Substitutions in a minibinder directed at rice DRM1A

The site on the methyltransferase domain of DNA (cytosine-5)-methyltransferase DRM1A, from Oryza sativa subsp. japonica, posed a mixed chemical problem. A binder had to satisfy the backbone of an exposed strand edge while accommodating aromatic, basic and acidic side chains around it. All structures and binding outcomes described here came from prediction, and none was measured.

Target sequence: VHRNLPDQALGPPFFYYENVALAPKGVWTTISRFLYDIYPEFVYSKYFCAAARKRGYIHNLPIKNRNYTRGVSRTARYRALGNSFQVDTVAYHLSVLRDIFPNGMNVLSLFSGIGGAEVALHRLGICMKTVVLVEISEVNMTLLRSWWDQTQTGTLIEIADVQNLTAERIELFIRRFGGFDLVIGGSPCNNLAGSNRYHRDGLEGKHSALFYHYYRILDSVKTIMASI

Starting minibinder, 85 residues: MTLADFPPAEIYEMMNDVVNDLMAFMNGDRMEDDDDDYGVTYEENKEYADDPDFHQYDAYVDGEYVGRVDVLVDDDGELIIVVYR

Here is the predicted structure of the unmutated complex.
Amino acid sequence: VHRNLPDQALGPPFFYYENVALAPKGVWTTISRFLYDIYPEFVYSKYFCAAARKRGYIHNLPIKNRNYTRGVSRTARYRALGNSFQVDTVAYHLSVLRDIFPNGMNVLSLFSGIGGAEVALHRLGICMKTVVLVEISEVNMTLLRSWWDQTQTGTLIEIADVQNLTAERIELFIRRFGGFDLVIGGSPCNNLAGSNRYHRDGLEGKHSALFYHYYRILDSVKTIMASI
Amino acid sequence: MTLADFPPAEIYEMMNDVVNDLMAFMNGDRMEDDDDDYGVTYEENKEYADDPDFHQYDAYVDGEYVGRVDVLVDDDGELIIVVYR
Repeated sequence: VHRNLPDQALGPPFFYYENVALAPKGVWTTISRFLYDIYPEFVYSKYFCAAARKRGYIHNLPIKNRNYTRGVSRTARYRALGNSFQVDTVAYHLSVLRDIFPNGMNVLSLFSGIGGAEVALHRLGICMKTVVLVEISEVNMTLLRSWWDQTQTGTLIEIADVQNLTAERIELFIRRFGGFDLVIGGSPCNNLAGSNRYHRDGLEGKHSALFYHYYRILDSVKTIMASI
Repeated sequence: MTLADFPPAEIYEMMNDVVNDLMAFMNGDRMEDDDDDYGVTYEENKEYADDPDFHQYDAYVDGEYVGRVDVLVDDDGELIIVVYR
């Protein structure tokens, strides 16, 4: 199948954003509008009807041939990702990047929690040359750093506060290692689904703020890479 | 488990559910009351018709393409349905 993306949606970089499918009214319309009018992709699971298993994704990744990764065992693809539905789905979506970047990628990873996107790329056999990772949770960062040190040889650059990832700093990164191939982000909202239902601090507020930071950074990356 | 282990009506209901979410997005998140049946018709991609774990459809409403639906079962027996455009 082919999809026609608006010119503004085209890379570089490739980008990928996820959120719960059953977001408050208007949230997906806003996300789609800012992310260049790309339609969301929704993924449902039969045996797990909680909101954590109904997710939406907006990306500019190729969708042709992602089903052809079935030449690799379907069992290996789904099971090798540690039984995480989110990691399995991310690996499915990102599988097309392996042939595009045989020598590895530079990744900007925003709000990734415990590193599900990085685990997905690793399981796909995609070399991560440099990852700039933004995660405010010290616990999550420590877990990801430990995993990274035991499994990867590339460079991990850690940023705790997304406000510190300014356009100036993004430009310095791009000039230092040549650009970003993938900007991936969004929150699986695992903390909202399990332990903090209807938390006063902002199901809608927190989702909106994280998205606007993602968009600001993505747009900065696109603009800077186009200018140099 | 394979897709043959699921009643076709159950698969169709899940396909309709996920297509309804895409339709809701396309209608600006305005859910039409009790009109979950937009008259969705599906055209199966015959390339995958004999695959025990993966089927694929194109969804249409009033002859207008809405999106593609992937229907799959993983090795743990989980039925997964994806809609995208």

In the starting model, binder strand 4 paired with the target strand bearing Phe42 and Tyr44, and binder helix 1 covered both rings. Each mutant was compared with the parent, meaning the best design up to that point, and substitutions were carried forward only where stated.

1. Against the parent, Y48E was predicted to leave binding unchanged. Tyr48, in a binder loop, only grazed target Asn67, and glutamate found no lasting partner. The ring apparently had contributed little.

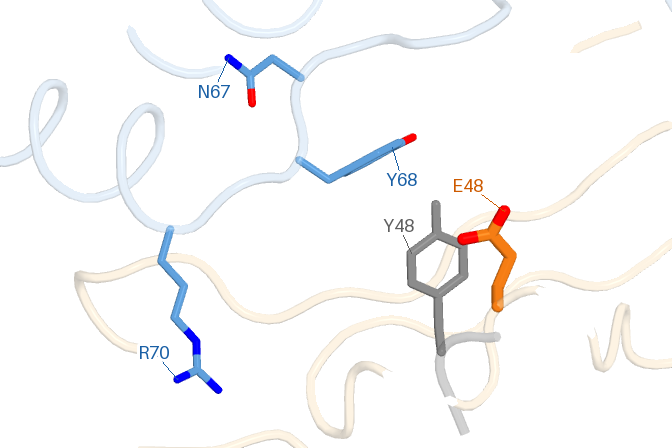
Y48E near target Asn67, Tyr68 and Arg70, with the old side chain in gray, the new one in orange and target residues in blue. Only one of the repeated predictions is pictured each time, with dashes for its possible hydrogen bonds; the description keeps to bonds found in a majority of the models.

2. The model suggested that V83I raised affinity for the target. Both residues, in strand 4, made a backbone hydrogen bond with target Phe42 and rested against it. Isoleucine kept the β-branching that suits a strand, and its extra carbon may have fitted the ring more closely, although no new partner appeared. This mutant became the parent.

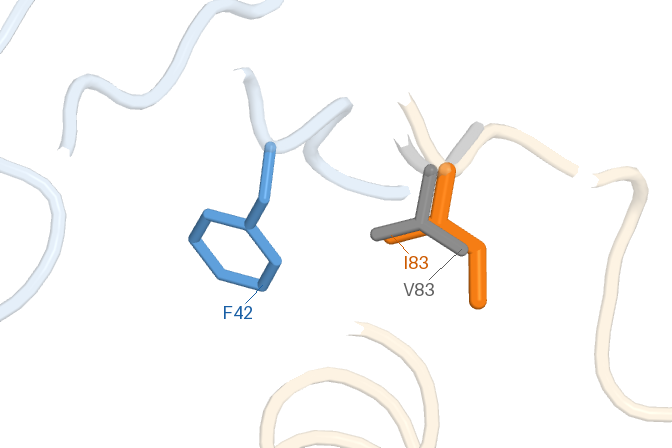
V83I beside target Phe42.

3. With R68L introduced, binding was expected to hold steady. Arginine and leucine at this strand 3 position both merely brushed target Val1. Elsewhere, helix 1 lost some packing with target Phe42 and Tyr44, perhaps offset by new contacts such as binder Phe6 with target Tyr47.

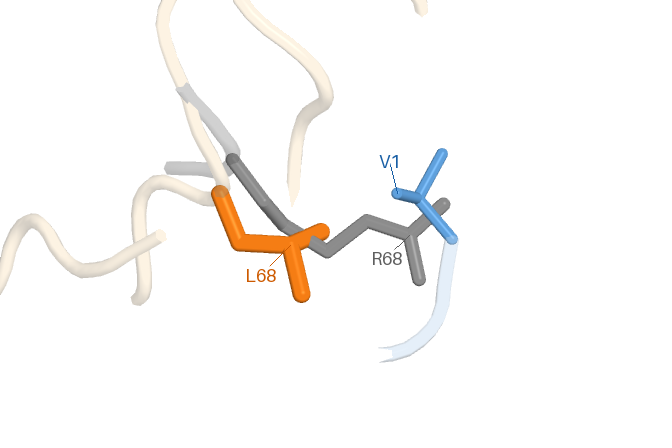
R68L near target Val1.

4. When D17Q, F25W and D76L entered the parent together, predicted binding stayed about level. In helix 1, Gln17 added hydrogen bonds to target Tyr44 and Lys54. Trp25 kept the phenylalanine's place among target Trp28, Ser32, Tyr39 and Pro40, reached Phe42 and hydrogen-bonded to Thr29. Binder loop position 76 exchanged a salt bridge with target Arg74 for packing against Arg77. Gains and losses may have cancelled, but no substitution was tested alone.

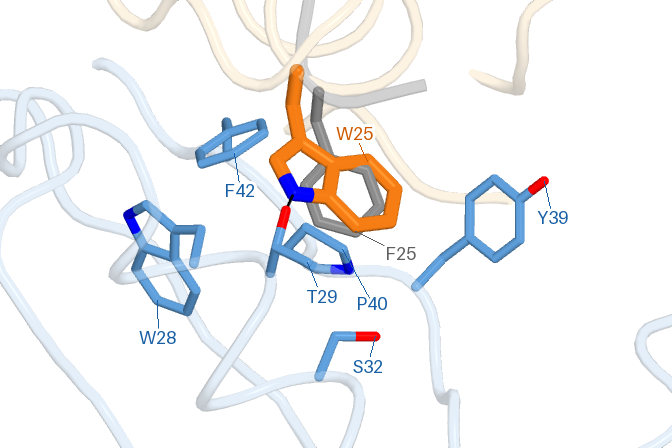
F25W among target Trp28, Thr29, Ser32, Tyr39, Pro40 and Phe42.

5. The M31G mutant was predicted to be about as able to bind as the parent. Removing this loop side chain ended its contact with target Lys25, and the binder shifted. Helix 1 lost packing with target Tyr44 and Lys46, while binder Glu47 and Asp51 formed possibly compensating salt bridges with target Arg70 and Arg74.

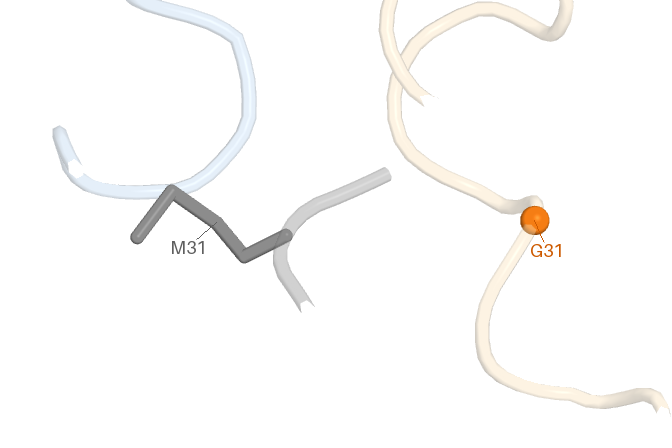
M31G, with the old binder superimposed on the new pose.

6. For M31D, E32D and L72F together, the predicted outcome was a probable loss of affinity. In the binder loop, Asp31 replaced packing against target Lys25 with a salt bridge, and Asp32 lost the glutamate's contact with target Leu22. In strand 3, Phe72 kept target Tyr68 and added Tyr92, while binder Glu78 lost its hydrogen bond to target Ser45. No single substitution could be held responsible.

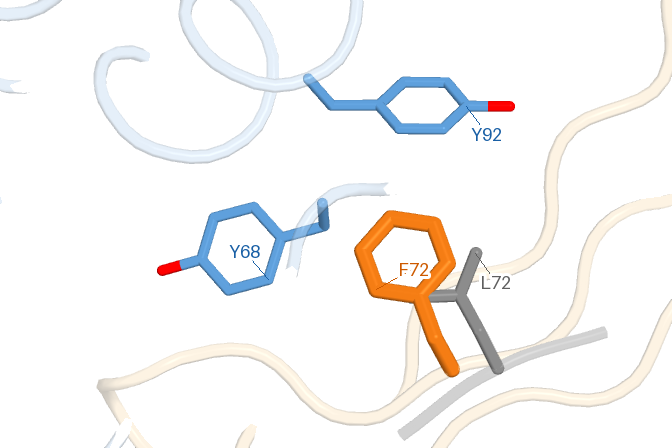
L72F with target Tyr68 and Tyr92.

7. Relative to the parent, E10D was predicted to give a poorer binder. Glu10 in helix 1 had formed a salt bridge with target Lys46, whereas Asp10 held no stable contact and the binder moved. Since the charge was conserved, the likely cause was reach, aspartate being one methylene shorter.

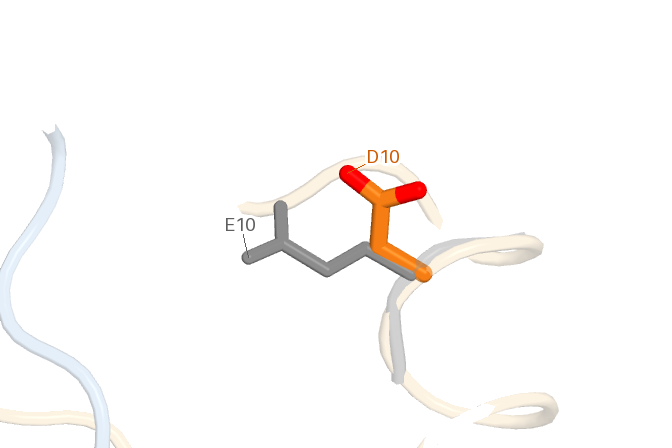
E10D, with the old binder overlaid on the new pose.

8. Modelling suggested that Y84I left affinity higher than before. Tyr84 in strand 4 lay against target Glu41 and Ile63; isoleucine kept both and added Arg3. Binder Arg68 also gained packing with target Ile63 and a hydrogen bond to its backbone. The smaller, strand-favoring residue may have let this region settle more closely in this parent. Y84I was carried forward with V83I.

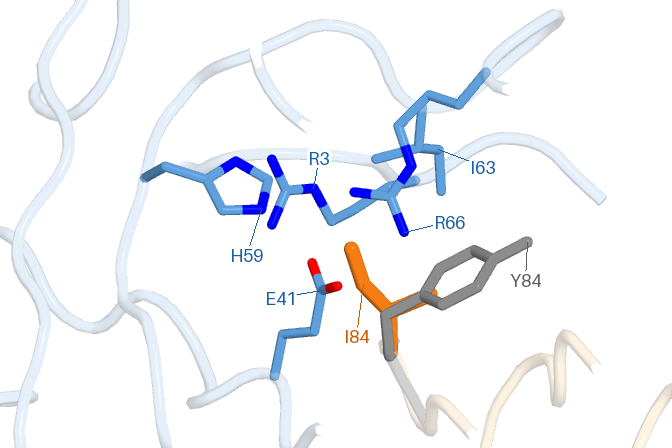
Y84I among target Arg3, Glu41, His59, Ile63 and Arg66.

9. On introducing I81V, the expected result was steady binding. Both residues joined strand 4 to target Tyr44 through a backbone hydrogen bond, which presumably did not need the extra carbon. The salt bridge from binder Glu10 to target Lys46 disappeared, but new ones from binder Asp21 and Asp29 to target Lys54 and Lys25 may have compensated.

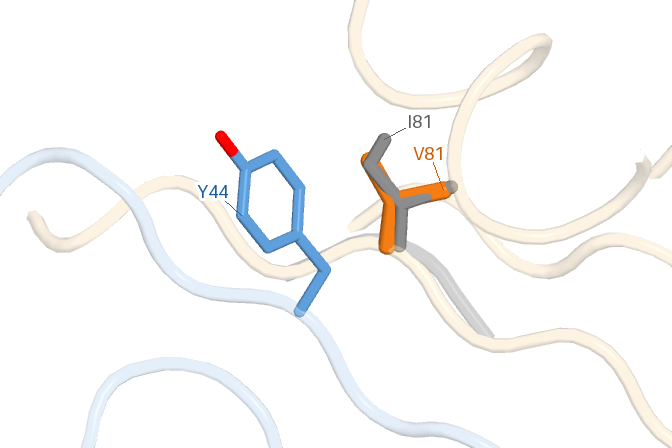
I81V beside target Tyr44.

10. When M26R was placed in the parent, computed binding declined. Methionine and arginine in helix 1 both leaned on target Tyr39, so the direct contact did not explain the result. The added charge may have disturbed the helix's fit, since binder Glu10 lost its salt bridge with target Lys46 and binder Asp21 its hydrogen bond to target Tyr44.

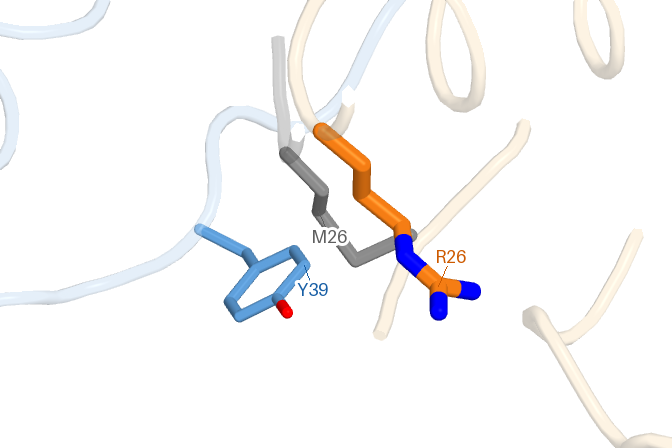
M26R beside target Tyr39.

11. The V73E mutant was expected to bind about as well as the parent. Val73 in strand 3 scarcely reached target Thr69, whereas glutamate made a salt bridge with target Arg74 and a backbone hydrogen bond to Tyr68. Binder Met14 and Asp17, however, lost their packing against target Tyr44, which may have cancelled the gain.

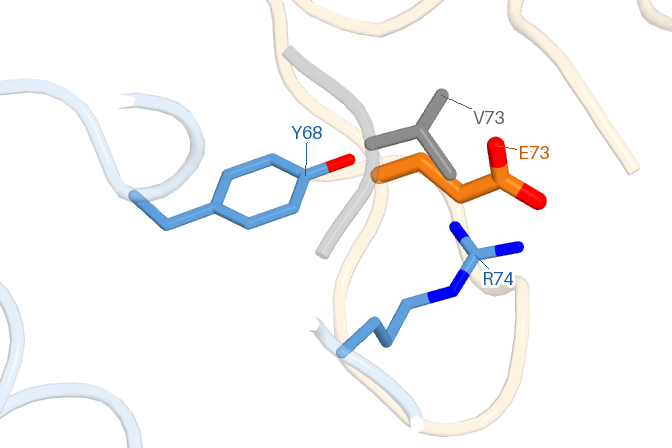
V73E with target Tyr68 and Arg74.

12. For D21L, Y65W and I80E together, the predicted outcome was a gain of affinity. In helix 1, Leu21 gave up the aspartate's contacts with target Tyr44, including a hydrogen bond, and lay against target Ala21, Phe42 and Lys54. In strand 3, Trp65 rested on target Val1, which tyrosine had only skimmed. In strand 4, Glu80 replaced a loosely engaged isoleucine, packing with target Val43 and Thr89 and hydrogen-bonding to Ser45 and Thr89. Nonpolar cover for a ring and a carboxylate for the hydroxyls were both plausible benefits, but their effects were not separated. All three substitutions were retained.

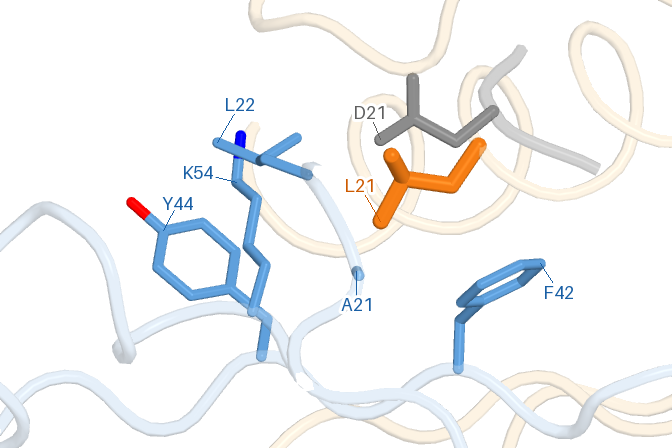
D21L among target Ala21, Leu22, Phe42, Tyr44 and Lys54.

13. The model suggested that the reversion I84Y left affinity about where it was. Tyrosine kept target Glu41 and Ile63 but lost Arg3, and binder Arg68 let go of target Ile63. Contacts gained in mutant 8 thus vanished without evident cost, implying that isoleucine's advantage depended on the surrounding sequence. The parent kept Ile84.

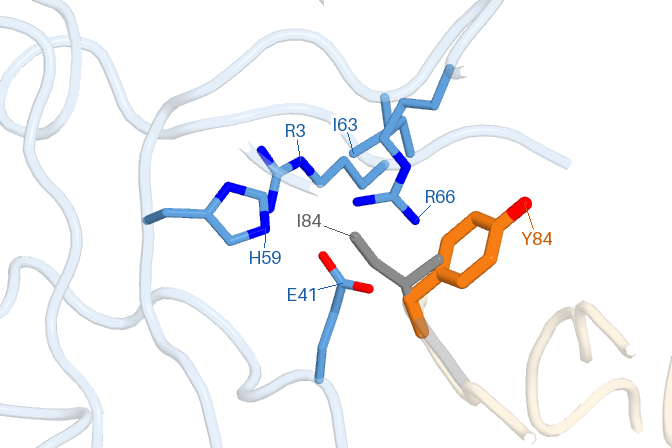
I84Y among target Arg3, Glu41, His59, Ile63 and Arg66.

14. Against the parent, the combination of E10D, V82I and R85D was predicted to weaken binding. Asp10 again failed to reach target Lys46. Ile82 in strand 4 kept target Glu41 and Val43 and added Tyr92, but binder Phe54 and Leu72 lost contact with that ring. Terminal Asp85 lay against target Tyr39, as arginine had. E10D was a likely contributor, given mutant 7, although the other substitutions could not be cleared.

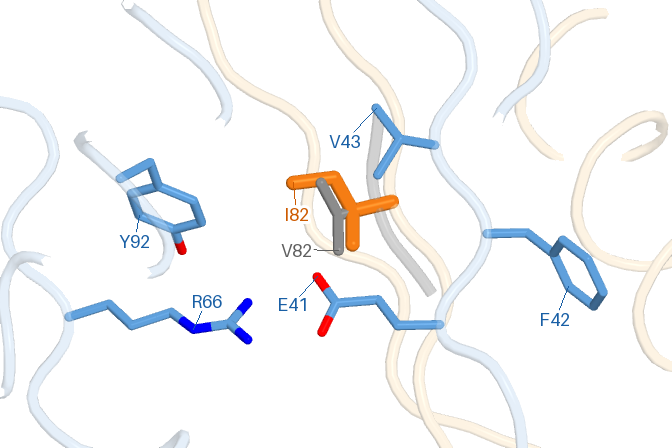
V82I among target Glu41, Phe42, Val43, Arg66 and Tyr92.

The best design overall was mutant 12, which carried D21L, Y65W, I80E, V83I and Y84I. Its predicted binding ranked far above that of the starting design, and its interface was modelled with confidence.

Final sequence: MTLADFPPAEIYEMMNDVVNLLMAFMNGDRMEDDDDDYGVTYEENKEYADDPDFHQYDAYVDGEWVGRVDVLVDDDGELEIVIIR

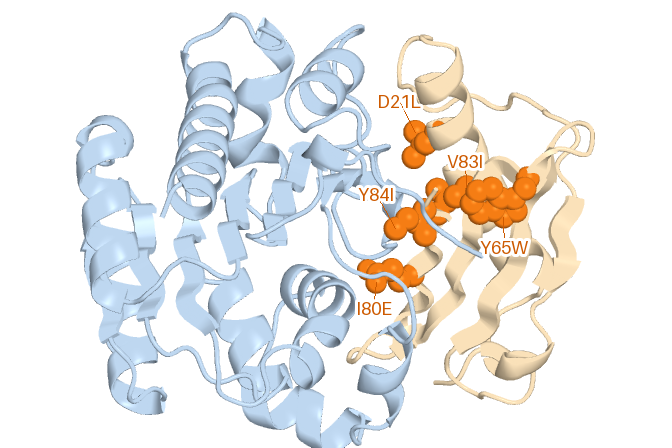
The final complex, with the target in pale blue, the binder in pale orange and side chains that differ from the start as orange spheres.

Taken together, the predictions favored a binder whose positions 81 and 83 paired through the backbone with target Tyr44 and Phe42. Isoleucine was preferred to valine at 83, either served at 81, and isoleucine at 84 matched or bettered tyrosine. Along helix 1, the favored design laid nonpolar side chains at 14, 18, 21, 22, 25 and 26 over target Tyr44, Phe42, Tyr39 and Trp28, with a glutamate at 10 long enough to reach target Lys46. Leucine at 21, tryptophan at 65 and a hydrogen-bonding glutamate at 80 were supported only as a set. The predictions disfavored shortening binder Glu10, placing arginine at 26 and, less certainly, combining M31D, E32D and L72F. New salt bridges brought no predicted gain when helix 1 lost contacts at the same time.